Biochemist: An aspartate on one of the target's helices sits right against the nanobody's CDR2 loop. The target is an antibiotic biosynthesis monooxygenase family protein from Caulobacteraceae.

Its sequence is: MTTPVLEIAEFRTTGETSDFVAAAEAITPWLAAQPGFRARRLAQIEEGAWIDCVEWDDMESAKSAADRIMETDTAASFMARIDFSSLTMRHARIVISR

The starting nanobody is: QVQLQESGGGLVQPGGSLRLSCAASGFTLSKYWMYWVRQAPEKGLEWVSVITPKRGIAYYADSVKGRFTVSRDNAKNTLYLQMNSLKPEDAAQYYCAKPPPQEAYNPFGVRGQGTQVTVSS

Structure prediction before any mutation:
Amino acid sequence: MTTPVLEIAEFRTTGETSDFVAAAEAITPWLAAQPGFRARRLAQIEEGAWIDCVEWDDMESAKSAADRIMETDTAASFMARIDFSSLTMRHARIVISR
Amino acid sequence: QVQLQESGGGLVQPGGSLRLSCAASGFTLSKYWMYWVRQAPEKGLEWVSVITPKRGIAYYADSVKGRFTVSRDNAKNTLYLQMNSLKPEDAAQYYCAKPPPQEAYNPFGVRGQGTQVTVSS
């Protein structure tokens, strides 16, 4: 039995919004190829502030993807635009999904 | 034992140049995303650059793009930051950093004591 999880990153960005969105979209093909990937929603909270929520089949899938992203160049442009002093990250177990 | 030691900071005039070094021990630099970050008194921690594992592709924060160049010497297990056209807003304590396990988003897993860059007119 798997317990689906949300991987939730909240952060501010530097630079132009359109450049950030383009960089964020560029990692979508890599994410979609990862075992256990379900969905991604990148949402804007307010100007310069974002929530990036990725749904995984289970915590193992999320952790494995996090390890693999460190072996690739795919996310570098996206990460270059994040103000890391503003970043929070957490995982949440999905209890209700309809 | 994983250790990072930054050096090469100092006092320069606006428009000047400095080259920072980050000597790594206890791990192989080229296997990890390696970061340069900085901390100024008026600001929190600011990401400066990243160099990717394997191919060593470098990306930069907009504030330093075109002026700073990160490089890596795998034989010496050392990371460099060449800083040109320095501005007063570049004054900060500079750190190299290895990300925490499974947190590629977070540039602060392991870092050294840092090296101070001061830009005065």

How do they meet?

Structural biologist: The structures are computed, and every effect on binding is a prediction drawn from them, with nothing measured. Numbering runs sequentially along each chain, without an antibody scheme. That aspartate, target D73, forms a salt bridge with binder R55 and a hydrogen bond with binder T52. In CDR1, W33 lies against target M70, A75, A76 and M79, while CDR3 reaches target K63, D67, M70, F84 and M89. Each step alters the best binder so far, the parent.

Biochemist: Y35->F with Y105->Q: keep or toss, binding-wise?

Structural biologist: Either. Predicted binding is about the same, so the parent stays. In CDR3, glutamine rests on target M89 as the tyrosine does. In CDR1, position 35 trades a glancing touch on target M79 for packing against F84. Elsewhere, binder K54 and Q102 lose hydrogen bonds, so gains and losses may cancel.

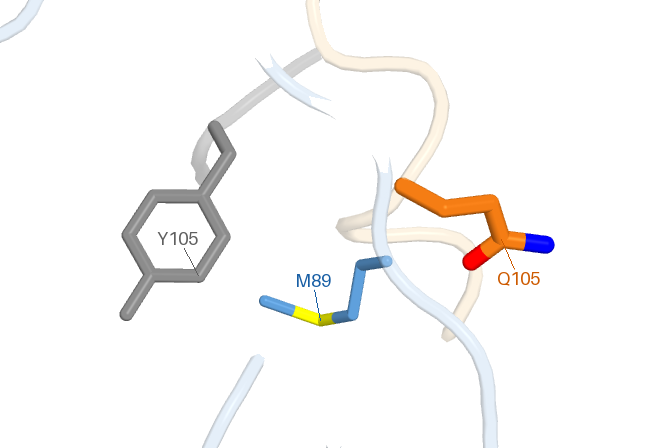
Y105->Q beside target M89, old binder overlaid on the new pose, with the old side chain gray, the new orange and target residues blue. In every panel, a dashed line is a polar contact in that particular model; the text counts only contacts that most of the models share.

Biochemist: Claim: the P99->K variant and the parent bind about equally. True or false?

Structural biologist: False; the variant is predicted to bind worse. This CDR3 proline only grazes target M70, and with lysine the binder has no reliable placement. A long, charged side chain may suit that greasy neighborhood poorly.

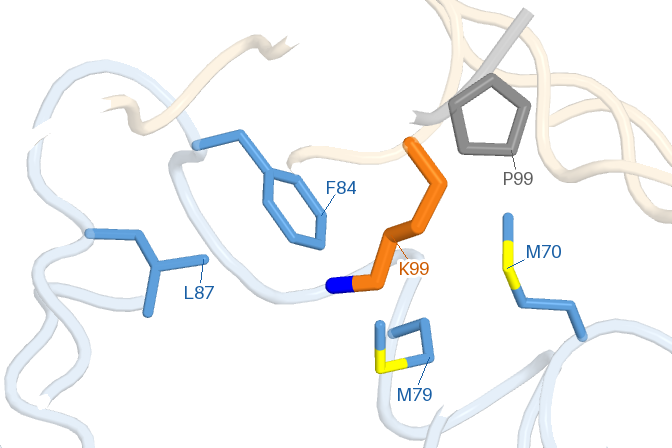
P99->K with target M70, M79, F84 and L87.

Biochemist: Does T52->E with Y59->H make this a better binder?

Structural biologist: No, a worse one, by prediction. In the parent's CDR2, T52 hydrogen-bonds to target D73, and Y59 covers target A76, S77 and A80. The variant's pose is uncertain. Glutamate could repel the aspartate, but the two substitutions' effects cannot be separated.

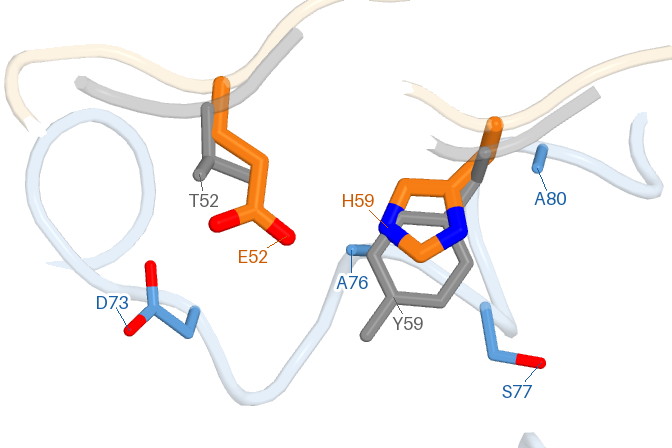
T52->E and Y59->H with target D73, A76, S77 and A80.

Biochemist: Would the R55->D variant bind more weakly than the parent, or more strongly?

Structural biologist: More weakly, the models suggest. The CDR2 arginine pairs with target D73, and aspartate yields no dependable complex. Replacing a salt bridge with neighboring negative charges is a plausible cause.

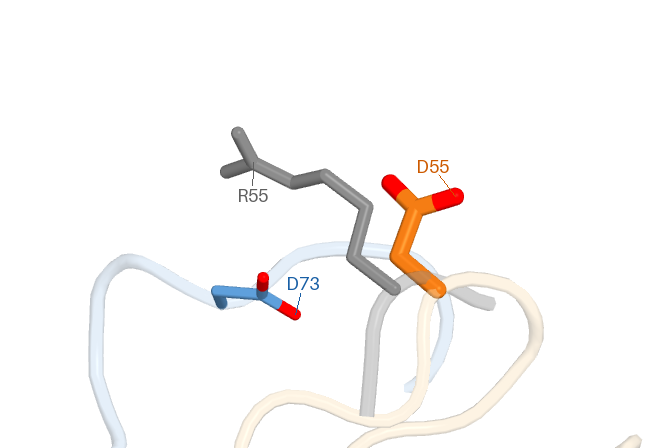
R55->D beside target D73.

Biochemist: Is the variant with R55->F and P107->N worse at binding than the parent?

Structural biologist: Yes, it is predicted to be worse, and its new contacts are unclear. Phenylalanine cannot form the salt bridge to target D73, and CDR3 gives up a proline that rests on target F84. Either loss could matter.

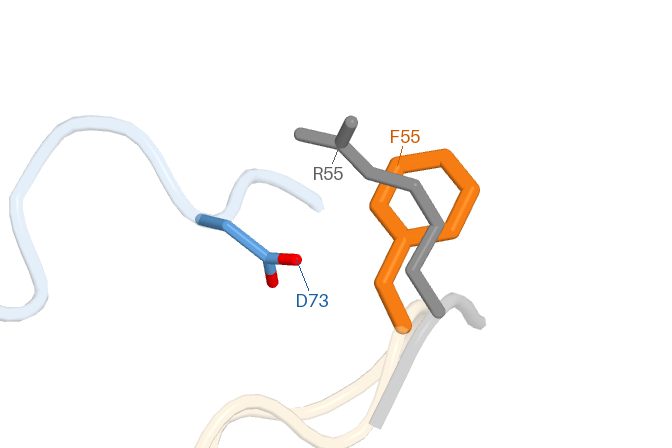
R55->F beside target D73.

Biochemist: Would E103->N with Y105->W count as affinity-maturing?

Structural biologist: Yes, predicted affinity improves, and both CDR3 substitutions enter the parent. Where tyrosine meets only target M89, tryptophan also reaches A9, F11, F78, M79, I82 and L87, and hydrogen-bonds to target E7. A large ring with an NH donor suits such a hydrophobic pocket with an acidic residue alongside. Binder position 103, previously without a steady contact, now brushes target A66, M70 and M89. Tryptophan looks like the larger contributor, but no variant isolates it.

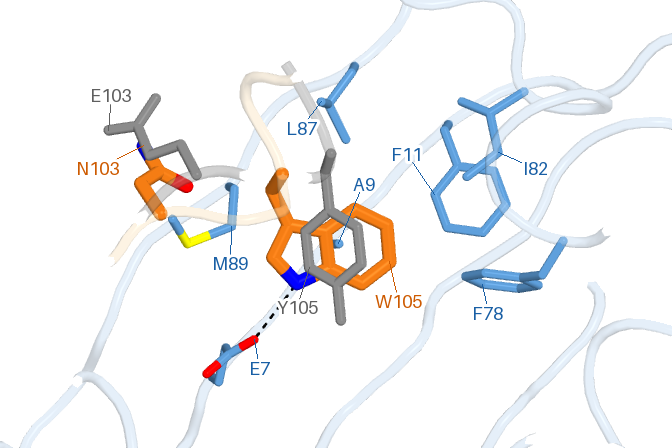
Y105->W and E103->N with target E7, A9, F11, F78, I82, L87 and M89.

Biochemist: Y32->H with Q102->G: keep or toss?

Structural biologist: Either. Computed binding hardly moves, and the parent stays. In CDR1, histidine keeps only a trace of the tyrosine's contact with target M70. In CDR3, glycine loses the packing against target K63 but retains the backbone hydrogen bond to D67. Binder W33 gains a backbone hydrogen bond with target M70, perhaps compensating.

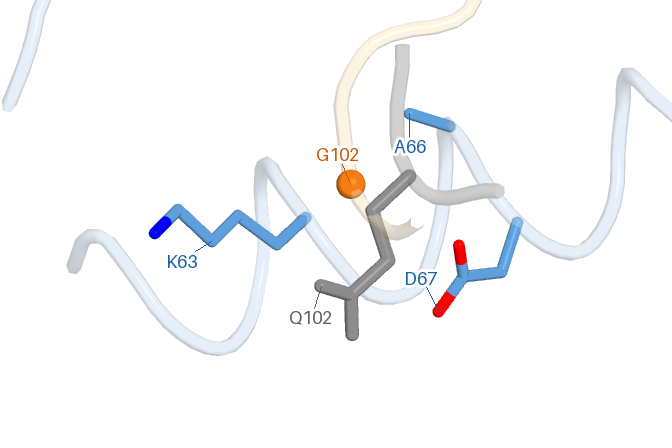
Q102->G with target K63, A66 and D67.

Biochemist: Claim: the variant with V50->Y and A104->Y binds about as well as the parent. True or false?

Structural biologist: False; it is expected to bind far worse, and it finds no convincing pose. In the parent, A104 of CDR3 sits against target M70, while V50 of CDR2 makes no lasting contact. There may be too little room for one or both rings.

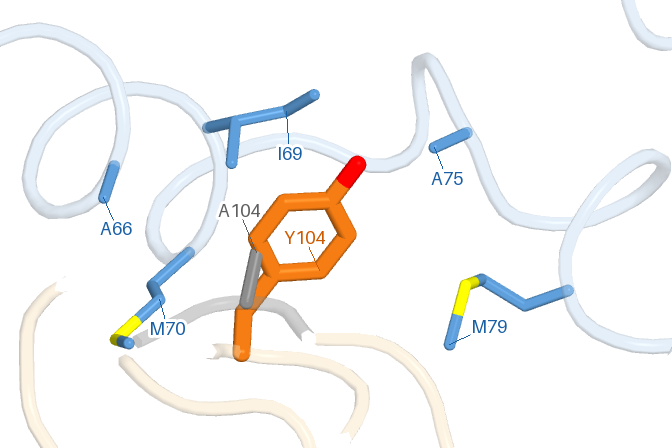
A104->Y with target A66, I69, M70, A75 and M79.

Biochemist: Does I57->V make this a better binder?

Structural biologist: No, a far worse one in the predictions. The CDR2 isoleucine only skims target D73, yet the valine variant cannot be placed reliably. The contacts don't explain so large an effect.

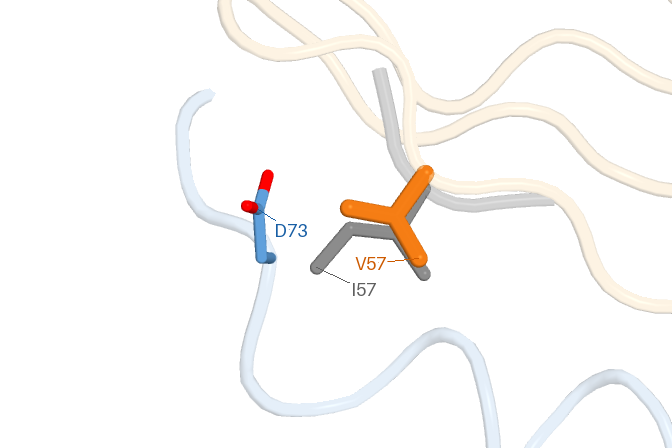
I57->V near target D73, overlaid on the parent's pose.

Biochemist: Would Y35->P with V50->I make binding weaker or stronger?

Structural biologist: Weaker is the prediction. Neither position steadily touches the target before or after, but binder W105 loses its hydrogen bond to target E7. The effect may be indirect, through the shape of the nanobody itself.

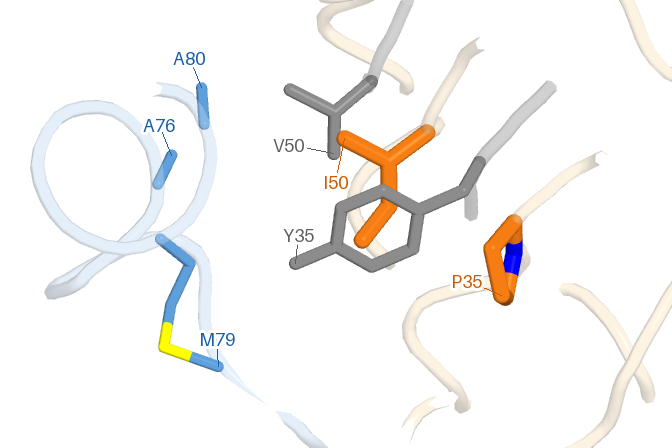
Y35->P and V50->I with target A76, M79 and A80.

Biochemist: Is the Y35->T variant worse at binding than the parent?

Structural biologist: Yes, worse as modelled. Threonine, like tyrosine, has no stable target contact. Framework W47 picks up target F84, while binder R55 loses a backbone hydrogen bond to target D73, hinting at a shift in how the binder sits.

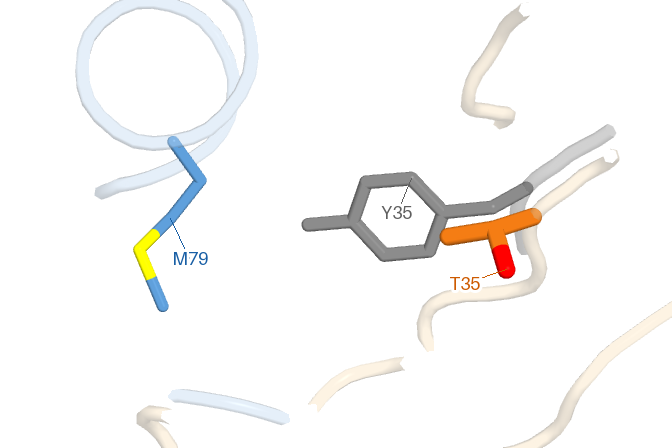
Y35->T near target M79.

Biochemist: Would Y35->I with F108->I be considered affinity-maturing?

Structural biologist: No, it sharply erodes predicted affinity, leaving no trustworthy pose. In the parent, Y35 makes no steady contact, but F108 in CDR3 leans on target F84. Losing that aromatic pairing may hurt, though the substitution at 35 could too.

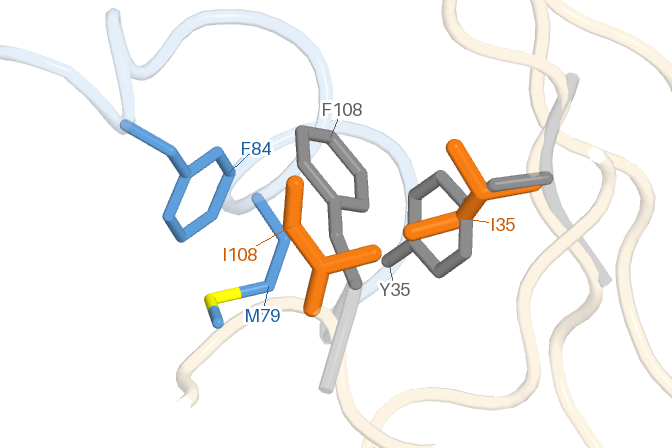
Y35->I and F108->I with target M79 and F84, overlaid on the parent's pose.

Biochemist: N103->D: keep or toss?

Structural biologist: Toss; predicted binding worsens. Of the asparagine's light contacts with target A66, M70 and M89, aspartate keeps only the one with M89. The hydrogen bonds from binder W105 to target E7 and from binder R55's backbone to target D73 also go. A negative charge may be unwelcome beside this largely nonpolar patch.

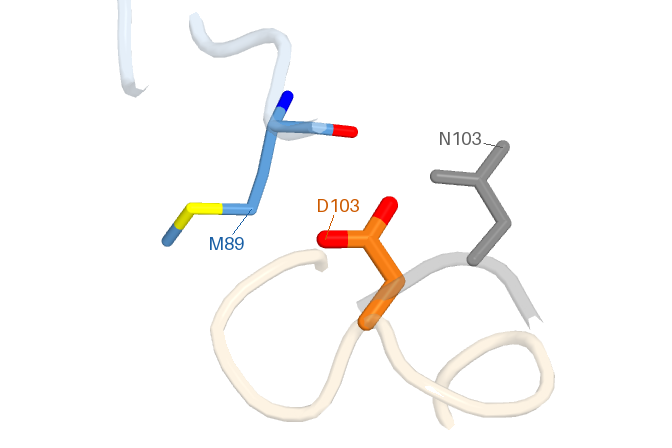
N103->D near target M89, with the old binder overlaid on the new pose.

Biochemist: Claim: the P53->G variant and the parent bind about equally. True or false?

Structural biologist: False; computed binding is far worse. Proline nestles against target E71 and T72, whereas the glycine variant has no well-defined placement. Glycine removes that packing surface and probably loosens the CDR2 turn that holds target D73.

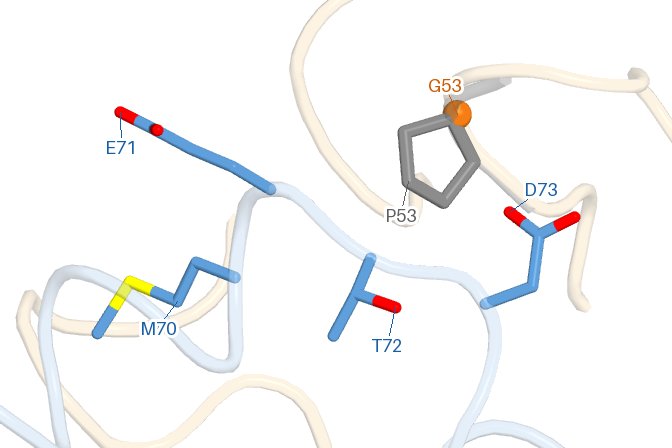
P53->G with target M70, E71, T72 and D73, overlaid on the parent's pose.

Biochemist: Does Y59->F make this a better binder?

Structural biologist: No, the models make it a worse one. The ring still covers target A76 and A80, but without the hydroxyl it no longer reaches S77. Binder W105 also loses its hydrogen bond to target E7, and binder F108 leaves target F84. The hydroxyl may help seat the wider interface.

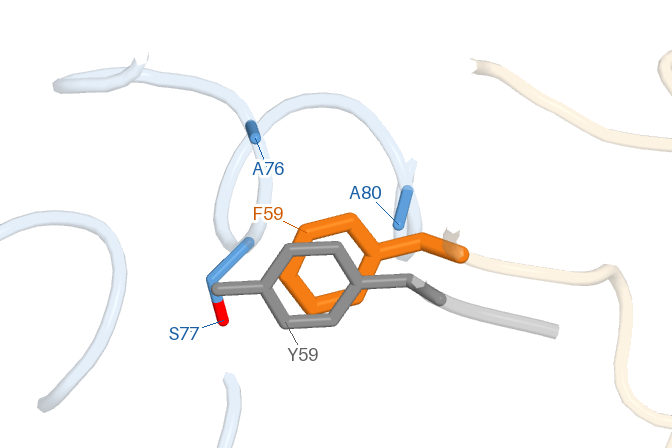
Y59->F with target A76, S77 and A80.

Biochemist: Would the Y35->N variant bind more weakly than the parent, or more strongly?

Structural biologist: Far more strongly, by prediction, and it becomes the parent. Neither side chain has a steady target contact, so the benefit appears indirect. Binder W33 lets go of target A76 but gains a backbone hydrogen bond with M70, while binder Y32 meets target E71 and binder W47 meets target F84. Asparagine may help CDR1 settle against the target. Smaller size alone cannot explain it, given the result with threonine.

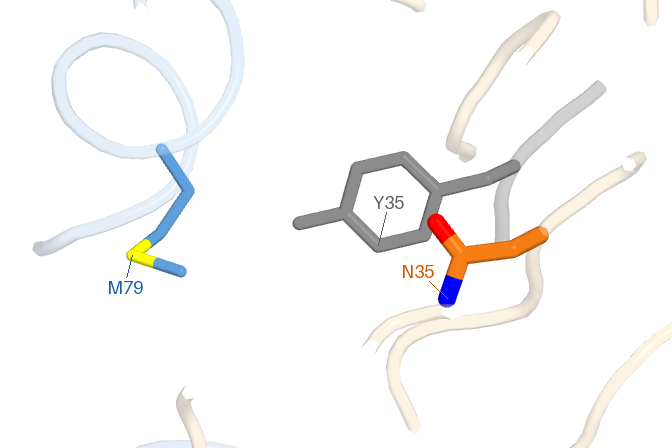
Y35->N near target M79.

Biochemist: On this parent, is the variant with Y32->H and Q102->G worse at binding?

Structural biologist: No, it's predicted to be better, and both are carried forward. Histidine keeps the tyrosine's contact with target E71. Glycine again gives up target K63 while holding D67 through its backbone, and binder W105 now also reaches target D52. The same pair is neutral with binder Y35, so its value seems to depend on N35, though neither substitution can take the credit alone.

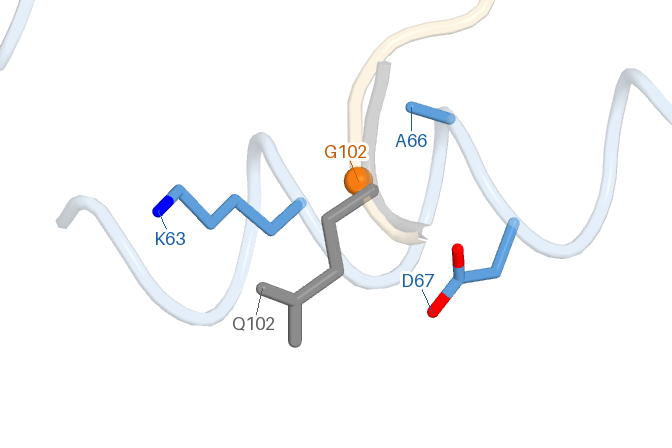
Q102->G with target K63, A66 and D67.

Biochemist: Would Y59->R with G102->A count as affinity-maturing?

Structural biologist: No, expected affinity falls steeply, and the pose becomes unreliable. Arginine replaces the ring lying across target A76, S77 and A80, and alanine adds a methyl where the binder's backbone bonds to target D67. Poorer packing or a strained loop could be responsible.

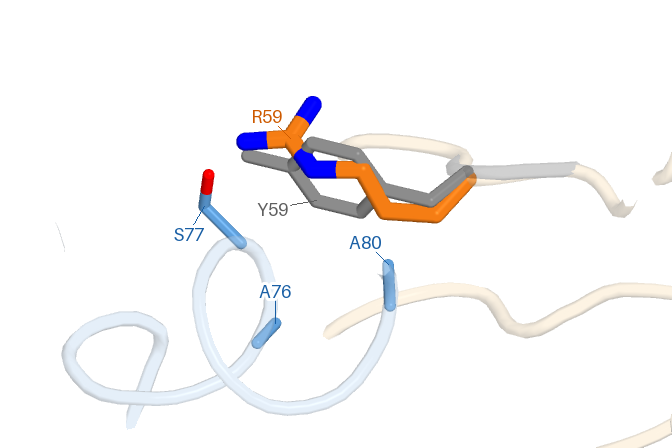
Y59->R with target A76, S77 and A80, overlaid on the parent's pose.

Biochemist: P100->N with N103->D: keep or toss?

Structural biologist: Toss; modelled binding worsens greatly. In CDR3, position 100 swaps a faint touch on target M70 for one on D67, and position 103 loses its light contacts with target A66, M70 and M89. Binder T52 and K54 also lose some of their hold on target D73. Aspartate at 103 is unfavorable alone in an earlier parent, and removing the proline may add disorder.

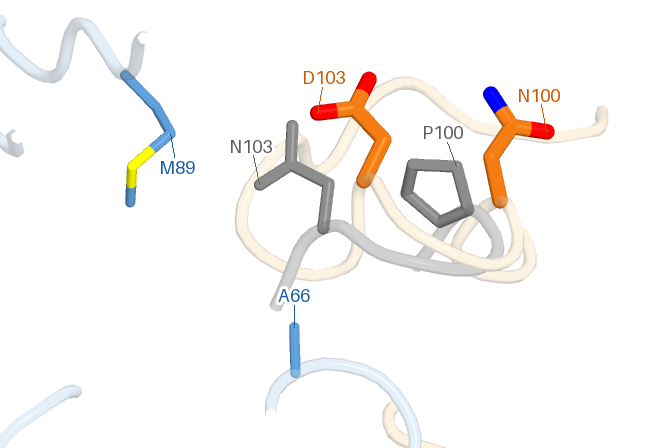
P100->N and N103->D with target A66 and M89.

Biochemist: Which design comes out best overall?

Structural biologist: The one carrying Y32->H, Y35->N, Q102->G, E103->N and Y105->W. It is predicted to bind far better than the start, and its interface is modelled with confidence.

Its sequence is: QVQLQESGGGLVQPGGSLRLSCAASGFTLSKHWMNWVRQAPEKGLEWVSVITPKRGIAYYADSVKGRFTVSRDNAKNTLYLQMNSLKPEDAAQYYCAKPPPGNAWNPFGVRGQGTQVTVSS

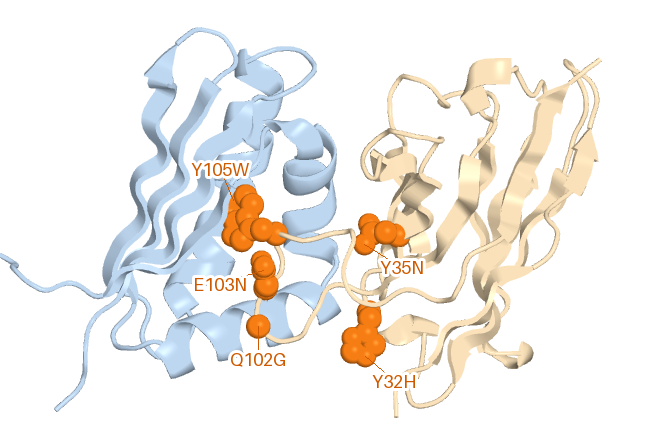
The whole final complex, with the target pale blue, the binder pale orange and side chains that differ from the start as orange spheres.

Biochemist: So what does this target want from a binder?

Structural biologist: The predictions favor hydrophobic packing held in place by polar anchors. Binder W105 fills the pocket around target F11, F78 and M89 while hydrogen-bonding to E7. Target D73 is best met by a small hydroxyl side chain at binder position 52 and a positive arginine at 55, with a rigid proline at 53. Binder W33 and Y59 lay aromatic rings on the helical surface, and binder W47, P107 and F108 gather around target F84.

Supporting positions count too. The models prefer asparagine at binder positions 35 and 103, isoleucine at 57 and, once N35 is present, H32 together with G102. They disfavor acidic side chains facing target D73 or at binder position 103, lysine at 99, and loss of the hydroxyl at 59. Bulky rings at 50 and 104 also look unfavorable, though that evidence comes only from the pair.